Student: The target is a phage protein from Ruminococcus.

Target sequence: MESILIGYLNSKGYTAYGEEPEKPPREYLVVGKVGSRHTNHIDGAVITIRSYSGSMEQAAELNKHIKRIMLYELPELSDIVGVYLNSDYPQADPDTRRYRYQAVYDITYYEDYEE

Starting minibinder sequence: SRRELLERAGRAAERYKRIAEREEDLKELLVYYDFFAAVAEELSRTGRIMEEKQEALRANLEMIREEESEEAYEAAREFVELIEEALQ

The two are predicted to dock like this:
């Protein structure tokens, strides 16, 4: 799921990573999973998308754009059954003190044989 | 009681919001009210907070401390301290 989301977000013109990069650009996304997982079969995944920018207000604005994509465009993919926003909030990065805004999504998708 | 702590935390969050709305230079701080609201909602609904939100309590407070508003910081600190007490 994470790799699919990273590729999708990059195709939309955003810079997305699967883990915090060593020398990040001023504005970027990090995609991850949170907490417990369901089985390997598709039922759902809890996905975090962390938006980083030059201020917390700018990170919140980036998050707003990503929410629109996640909630209204991502479900158009044939593998995606539904996308639901669990919550979103500012979450400063404690290690770097970078401006970070986190969104948590519940994604329901088909277990596919996709590469 | 936890109910009383949450009510006091809610008042601290509302005070924070009023302070941040008062001045043009402080409007960027309004975004942290979203965090306070999210924390209070989860704790009220479930009796707990995701570990990542718990970790963010102090991280966001440190970011607020670096701004030039002791009033906003004091309100945010009061919120965080009440939430941490309620989690015990």
């Amino acid at each position: 799921m994470e790799s699919i989301l990273i590729g999708y977000l990059n195709s939309k013109g955003y810079t997305a990573y699967g883990e915090e990069p060593e020398k990040p650009p001023r504005e970027y996304l990090v995609v991850g999973k949170v907490g417990s997982r369901h089985t390997n079969h598709i039922d759902g995944a809890v996905i975090t998308i962390r938006s980083y920018s030059g201020s917390m207000e700018q990170a919140a604005e980036l998050n707003k754009h990503i929410k629109r994509i996640m909630l209204y465009e991502l479900p158009e993919l044939s593998d995606i059954v539904g996308v639901y926003l669990n919550s979103d909030y500012p979450q400063a990065d404690p290690d770097t003190r970078r401006y970070r805004y986190q969104a948590v999504y519940d994604i329901t998708y088909y277990e596919d044989y996709e590469e | 009681s936890r109910r009383e702590l949450l009510e006091r935390a809610g008042r601290a969050a509302e005070r924070y919001k009023r302070i941040a709305e008062r001045e043009e230079d402080l409007k960027e701080l309004l975004v942290y009210y979203d965090f306070f609201a999210a924390v209070a909602e989860e704790l009220s609904r479930t009796g707990r907070i995701m570990e990542e939100k718990q970790e963010a309590l102090r991280a966001n407070l440190e970011m607020i401390r670096e701004e030039e508003s002791e009033e906003a910081y004091e309100a945010a600190r009061e919120f965080v301290e009440l939430i941490e007490e309620a989690l015990q």

Tutor: All structures and binding changes here come from computational predictions, not measurements.

Student: Binder M50, in a loop, only grazes target V34. What does M50F do to predicted affinity?

Tutor: It raises it greatly, so this design becomes the parent sequence, the best so far. F50 has no steady target contact. Binder A56 and N60 gain packing on target Y89 and P90, while contacts with target Y101 and R50 disappear. The benefit may come indirectly, from a change in how the helices sit.

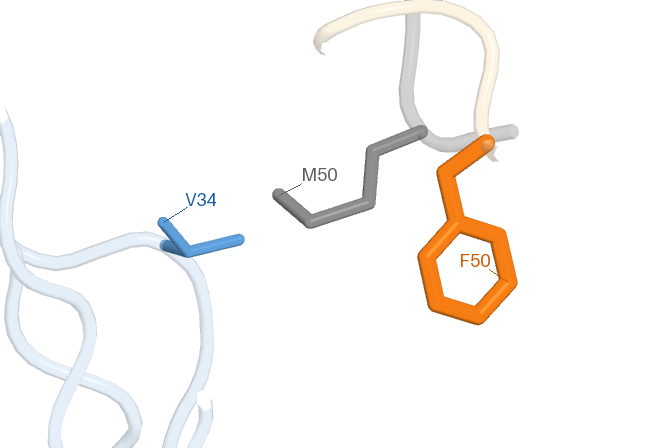
M50F near target V34, with the old side chain gray, the new one orange and target residues blue. Throughout, dashed lines are the polar contacts of just the one model drawn; the text follows the consensus of the predictions, so the two can differ.

Student: Binder V31 rests against target M56, and binder K53 against target Y89. Is V31L+K53R predicted to bind better?

Tutor: No, far worse, and the model cannot place the binder confidently. Both side chains grow, so crowding is plausible, but neither mutation can be singled out.

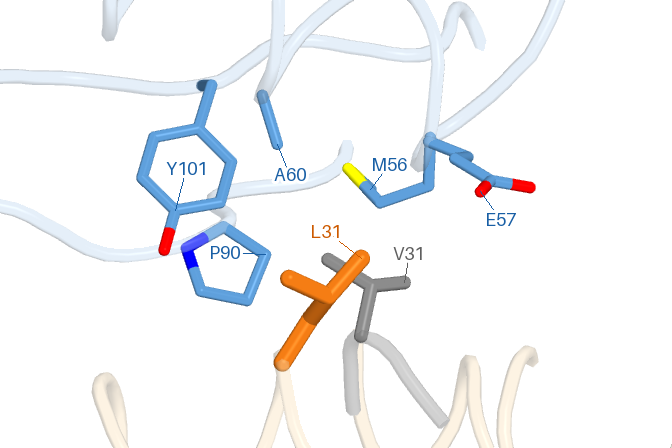
V31L with target M56, E57, A60, P90 and Y101.

Student: Binder R58, on helix 3, has no lasting target contact. How does R58Q compare with the parent sequence?

Tutor: Its predicted affinity falls far short, and no reliable pose emerges. The contacts do not explain this.

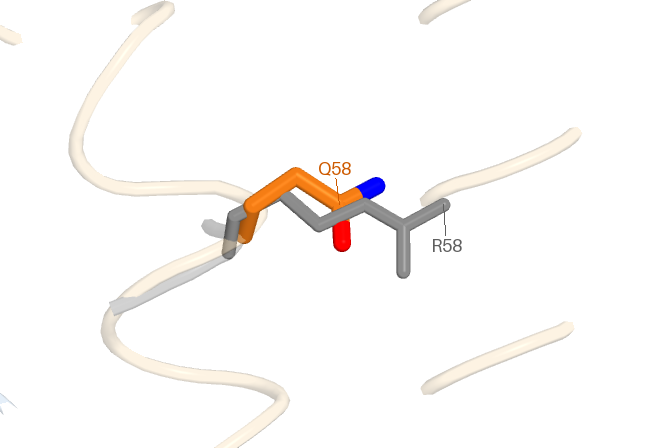
R58Q, with no target residue close enough to draw.

Student: Binder E28 lies against the like-charged target E57, and binder Y32 packs on target M56 and P90. What does E28A+Y32W do?

Tutor: It lowers predicted affinity. W32 keeps the same partners, but A28 loses touch with the target, and helix 3 gives up some packing on target P90, A92 and R97. Any relief from charge repulsion seems to be outweighed.

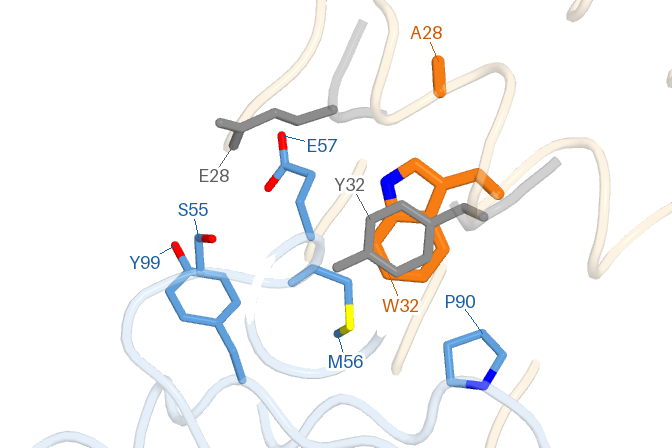
E28A+Y32W with target S55, M56, E57, P90 and Y99.

Student: Along with Y32, binder F35 covers target P90, and it also touches target Y89. Is Y32L+F35M predicted to be the better binder?

Tutor: No, much worse, with no dependable docking position. Both replacements are hydrophobic, so the shape of the lost rings may matter. Aromatic faces often stack well on proline and tyrosine.

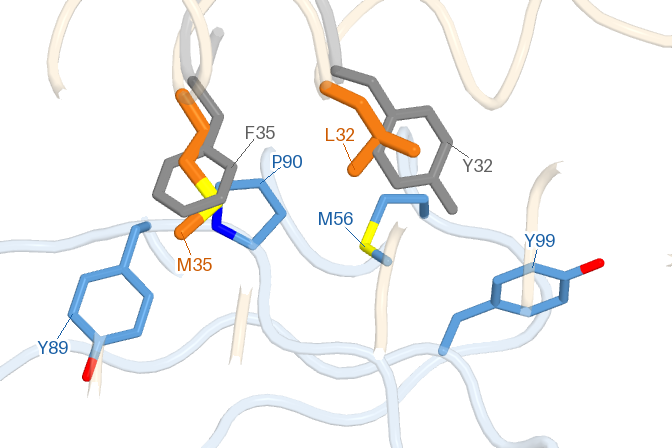
Y32L+F35M with target M56, Y89, P90 and Y99.

Student: Binder E28 touches target E57, while binder E62 just brushes target R97. How does E28D+E62D compare?

Tutor: It falls short in predicted affinity. D28 stays near the negative charge of target E57 but no longer packs there. D62 makes a backbone hydrogen bond with target R97, yet the packing on target Y89 and P90 that came with M50F is lost, which may account for the drop.

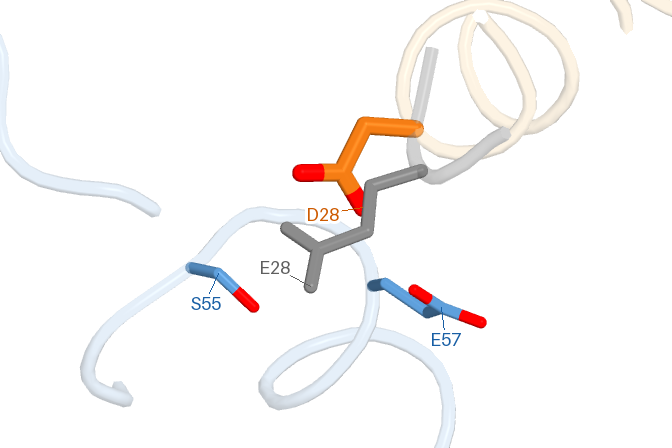
E28D with target S55 and E57.

Student: Binder N60 packs on target P90 and hydrogen-bonds to the backbone of target P90 and A92. With Y32 also sitting on target M56 and P90, what does Y32K+N60L do?

Tutor: It sharply lowers predicted affinity. K32 and L60 make only glancing contacts. Leucine's side chain cannot hydrogen-bond to the target's strand as asparagine's amide does, and lysine offers no ring. Either loss could be responsible.

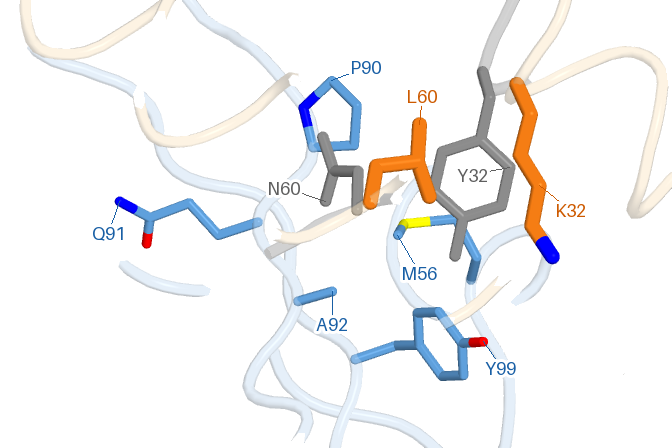
Y32K+N60L with target M56, P90, Q91, A92 and Y99.

Student: Neither binder R8, on helix 1, nor L26, on helix 2, steadily touches the target. Is R8A+L26E predicted to bind better?

Tutor: Yes, far better, and it becomes the parent sequence. The new residues also stay off the target, but nearby binder K27 now packs on target E57, and binder E28 packs on target S55 and hydrogen-bonds to the backbone of target M56. This end of helix 2 may be better seated.

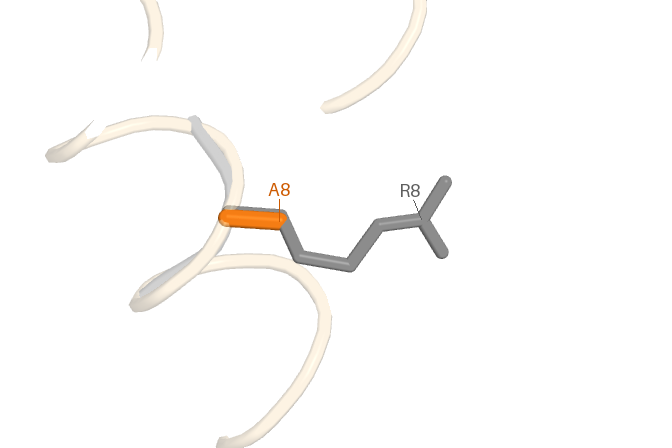
R8A, with no target residue near enough to show.

Student: Binder V31 now nestles among target M56, E57, A60, P90 and Y101, and binder M63 lies on target A92, R97 and Y99. How does V31W+M63Y compare?

Tutor: It is predicted to bind far more weakly, and its placement is uncertain. Valine's site looks too enclosed for tryptophan, although the bulkier Y63 could also interfere.

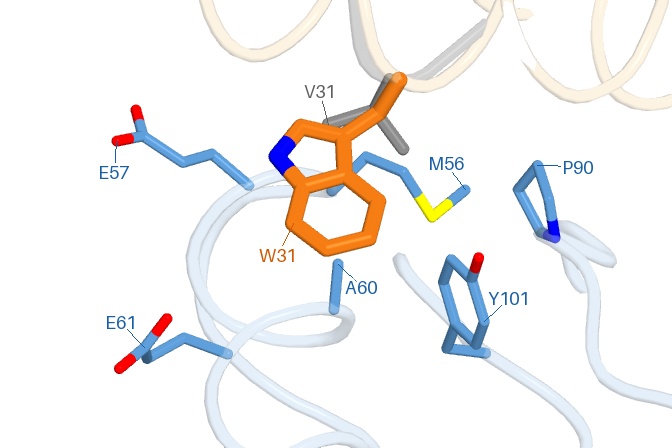
V31W laid onto the parent sequence's pose, with target M56, E57, A60, E61, P90 and Y101.

Student: Binder Y32 still packs on target M56 and P90, and K53 on target Y89. What does Y32W+K53R do?

Tutor: Predicted affinity drops steeply. Both new residues keep the old partners, and only binder A56's packing on target Q91 disappears. That hardly explains so large a loss.

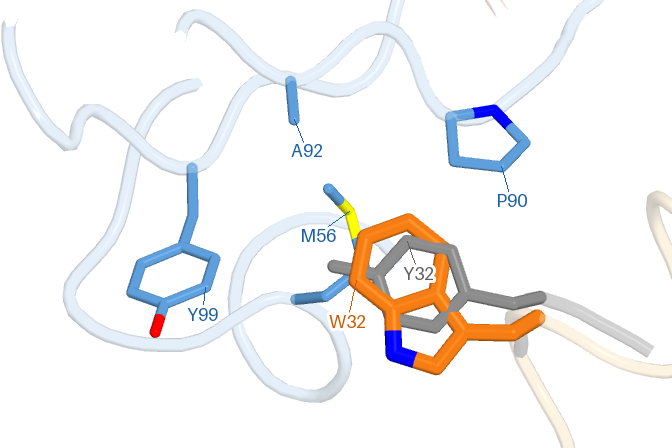
Y32W with target M56, P90, A92 and Y99.

Student: Take binder V31, in its site beside target M56, and binder N60, bonded to the target's backbone. Is V31W+N60L predicted to be better?

Tutor: No, far worse, without a trustworthy pose. Every enlargement of V31 so far has this result, which suggests limited room, though each comes with a second mutation. Here that one also removes the hydrogen-bonding amide.

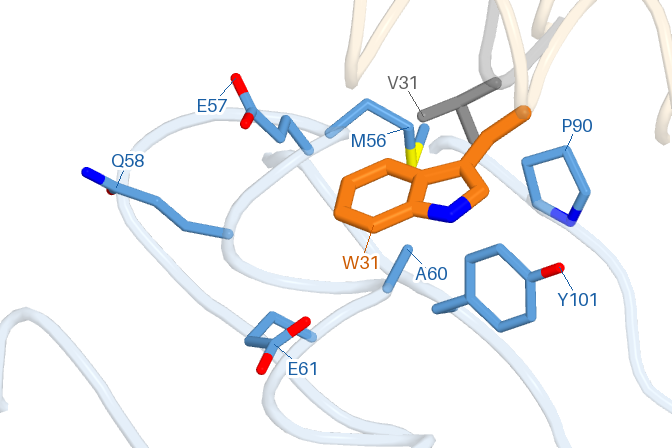
V31W overlaid on the parent sequence's pose, with target M56, E57, A60, P90 and Y101 among the residues drawn.

Student: Binder A8 and F50 have no steady target contacts. How does A8R+F50D compare?

Tutor: It outperforms the parent sequence in predicted affinity and replaces it. Neither R8 nor D50 engages the target, so contacts offer no explanation. With R8 restored, L26E looks the likelier source of the earlier gain, and position 50 evidently does not need a ring.

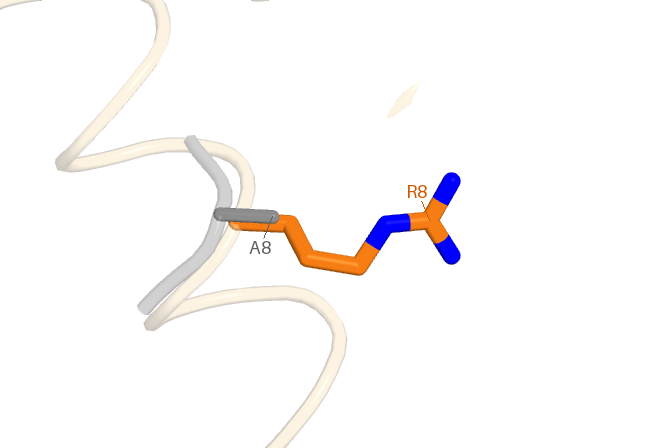
A8R, with no target residue within drawing range.

Student: Binder E28 packs on target S55 and M56 and hydrogen-bonds to the backbone of target M56 and E57. Binder E66 forms a salt bridge with target R97. What does E28Q+E66Q do?

Tutor: Nothing meaningful; predicted affinity holds steady, and the parent sequence stays. Q28 keeps those contacts and adds a hydrogen bond to target Y99. Q66 hydrogen-bonds to target R97 and the backbone of target P94. Reach and hydrogen bonding may matter more here than charge.

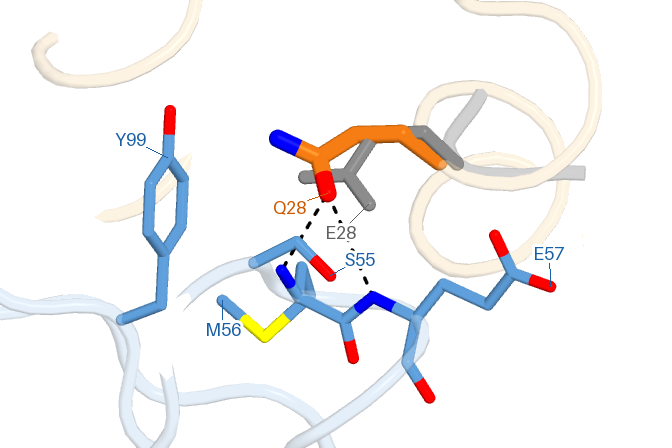
E28Q with target S55, M56, E57 and Y99.

Student: Binder K27 leans on target E57, and E66 pairs with target R97. Is K27R+E66A predicted to bind better?

Tutor: No, about the same, so it is not kept. R27 adds a salt bridge with target E57, while A66 scarcely reaches target R97. The changes may cancel, or both may be minor.

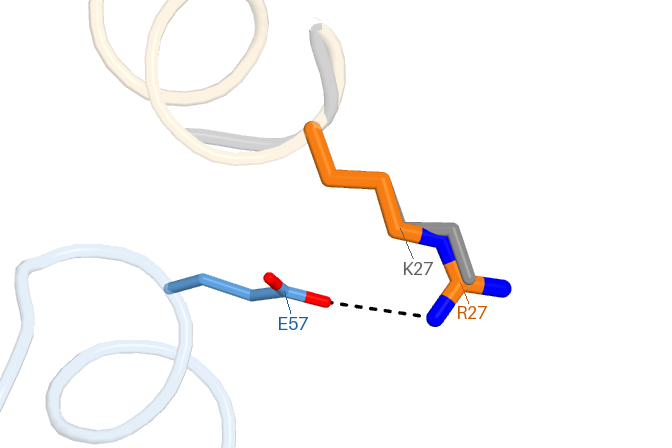
K27R with target E57.

Student: How does K27T compare, changing only that lysine against target E57?

Tutor: It falls short in predicted affinity. T27 hydrogen-bonds to target E57 instead of packing on it, and binder V31 loses contact with target A60. A long, positive side chain probably suits this acidic neighbor better.

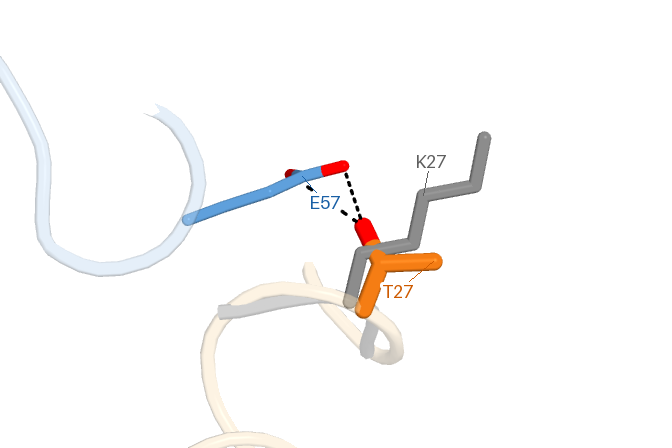
K27T with target E57.

Student: Binder K53 lies on target Y89, and E66 has its salt bridge to target R97. What does K53F+E66K do?

Tutor: Predicted affinity barely moves, and the parent sequence remains. F53 packs on target S87 as well as Y89. K66 packs on target R97 despite their like charges, and hydrogen-bonds to the backbone of target P94. The original salt bridge again looks dispensable.

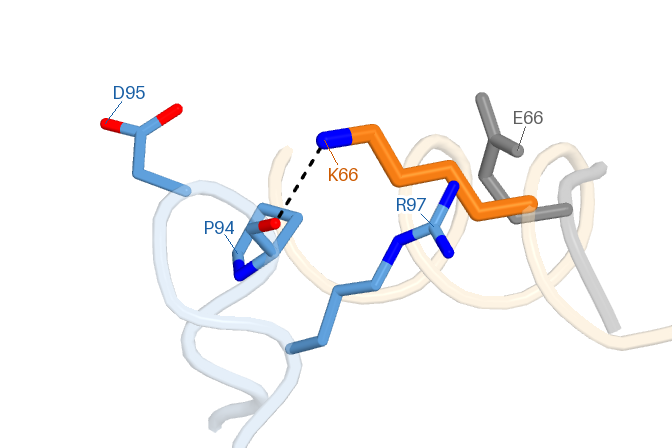
E66K with target P94, D95 and R97.

Student: Binder E28 holds the backbone of target M56 and E57, and binder E67 also forms a salt bridge with target R97. Is E28K+E67V predicted to be better?

Tutor: No, far worse. K28 only skims target E57 despite their opposite charges, V67 has no steady contact, and binder V31 slips off target A60 and P90. Lysine cannot accept hydrogen bonds from backbone NH groups as glutamate and glutamine can, which may contribute alongside the lost salt bridge.

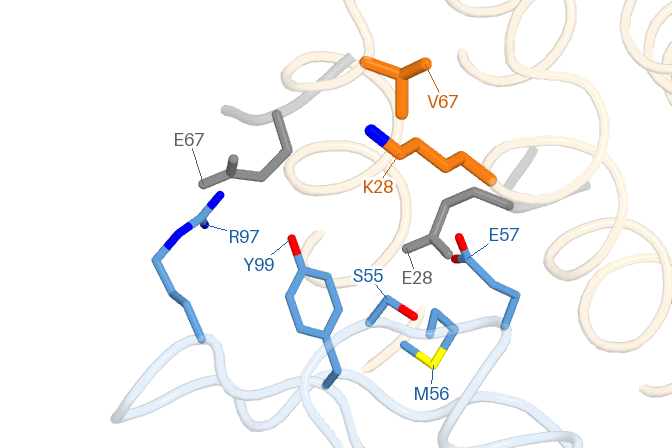
E28K+E67V with target S55, M56, E57, R97 and Y99.

Student: Binder E52 hydrogen-bonds to target Y89 and Q102, while E67 pairs with target R97. How does E52Y+E67R compare?

Tutor: It is predicted to bind less well. Y52 packs on target V34 and R67 hydrogen-bonds to target Y99, but these apparently do not make up for the original polar contacts.

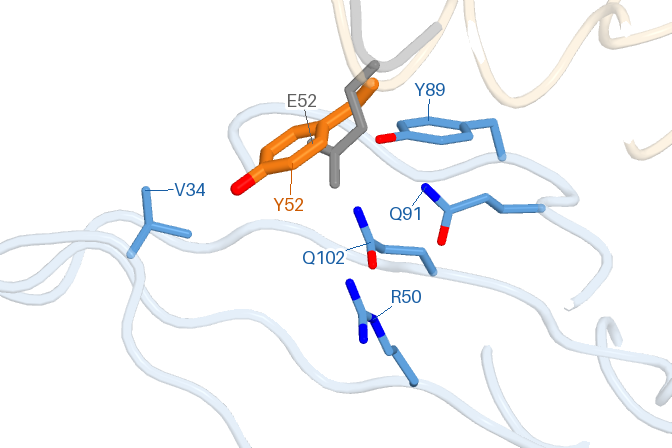
E52Y with target V34, R50, Y89, Q91 and Q102.

Student: Binder F35 covers target Y89 and P90, and E66 bridges to target R97. What does F35V+E66D do?

Tutor: It lowers predicted affinity. Both residues keep their partners, but binder N60 stops packing on target P90. Since position 66 tolerates varied replacements, the smaller surface of V35 is the likelier cause.

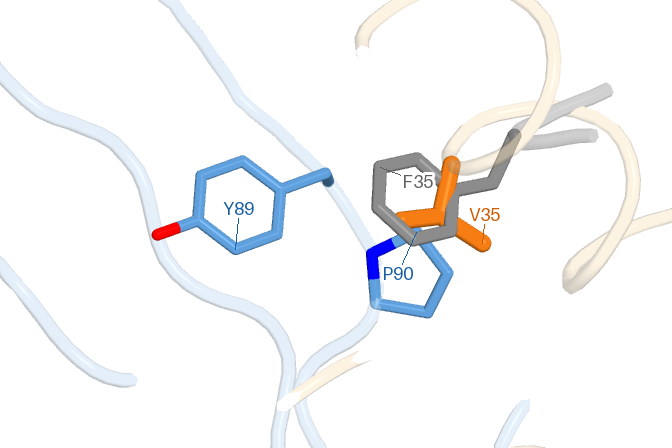
F35V with target Y89 and P90.

Student: Which design is best overall?

Tutor: The one from A8R+F50D, which differs from the start by L26E+M50D. It is predicted to bind far better than the start, with a confidently modelled interface.

Final sequence: SRRELLERAGRAAERYKRIAEREEDEKELLVYYDFFAAVAEELSRTGRIDEEKQEALRANLEMIREEESEEAYEAAREFVELIEEALQ

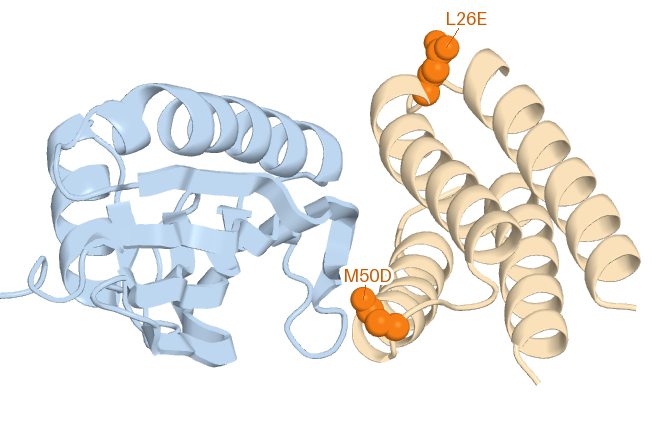
The final complex, with the target pale blue, the binder pale orange and side chains that differ from the start as orange spheres.

Student: What does this target want from a binder?

Tutor: The predictions favor a close hydrophobic fit around target M56, Y89 and P90, with a compact valine at binder position 31 and the aromatic rings of Y32 and F35. On helix 3, binder A56 and M63 extend the packing, while N60 offers an amide to the target's backbone and E52 bonds to target Y89 and Q102.

At the edges, they favor a long basic residue at binder position 27, glutamate or glutamine at 28, and probably glutamate at 67, facing target R97. Position 66 is permissive. Away from direct contact, they favor E26, D50 and R58, for reasons that remain unclear.

The changes to avoid are enlarging V31, replacing the rings at 32 and 35, using arginine at 53, and giving up the hydrogen bonds of 28 and 60. Most of this evidence comes from paired mutations, so the role of each single position remains an inference.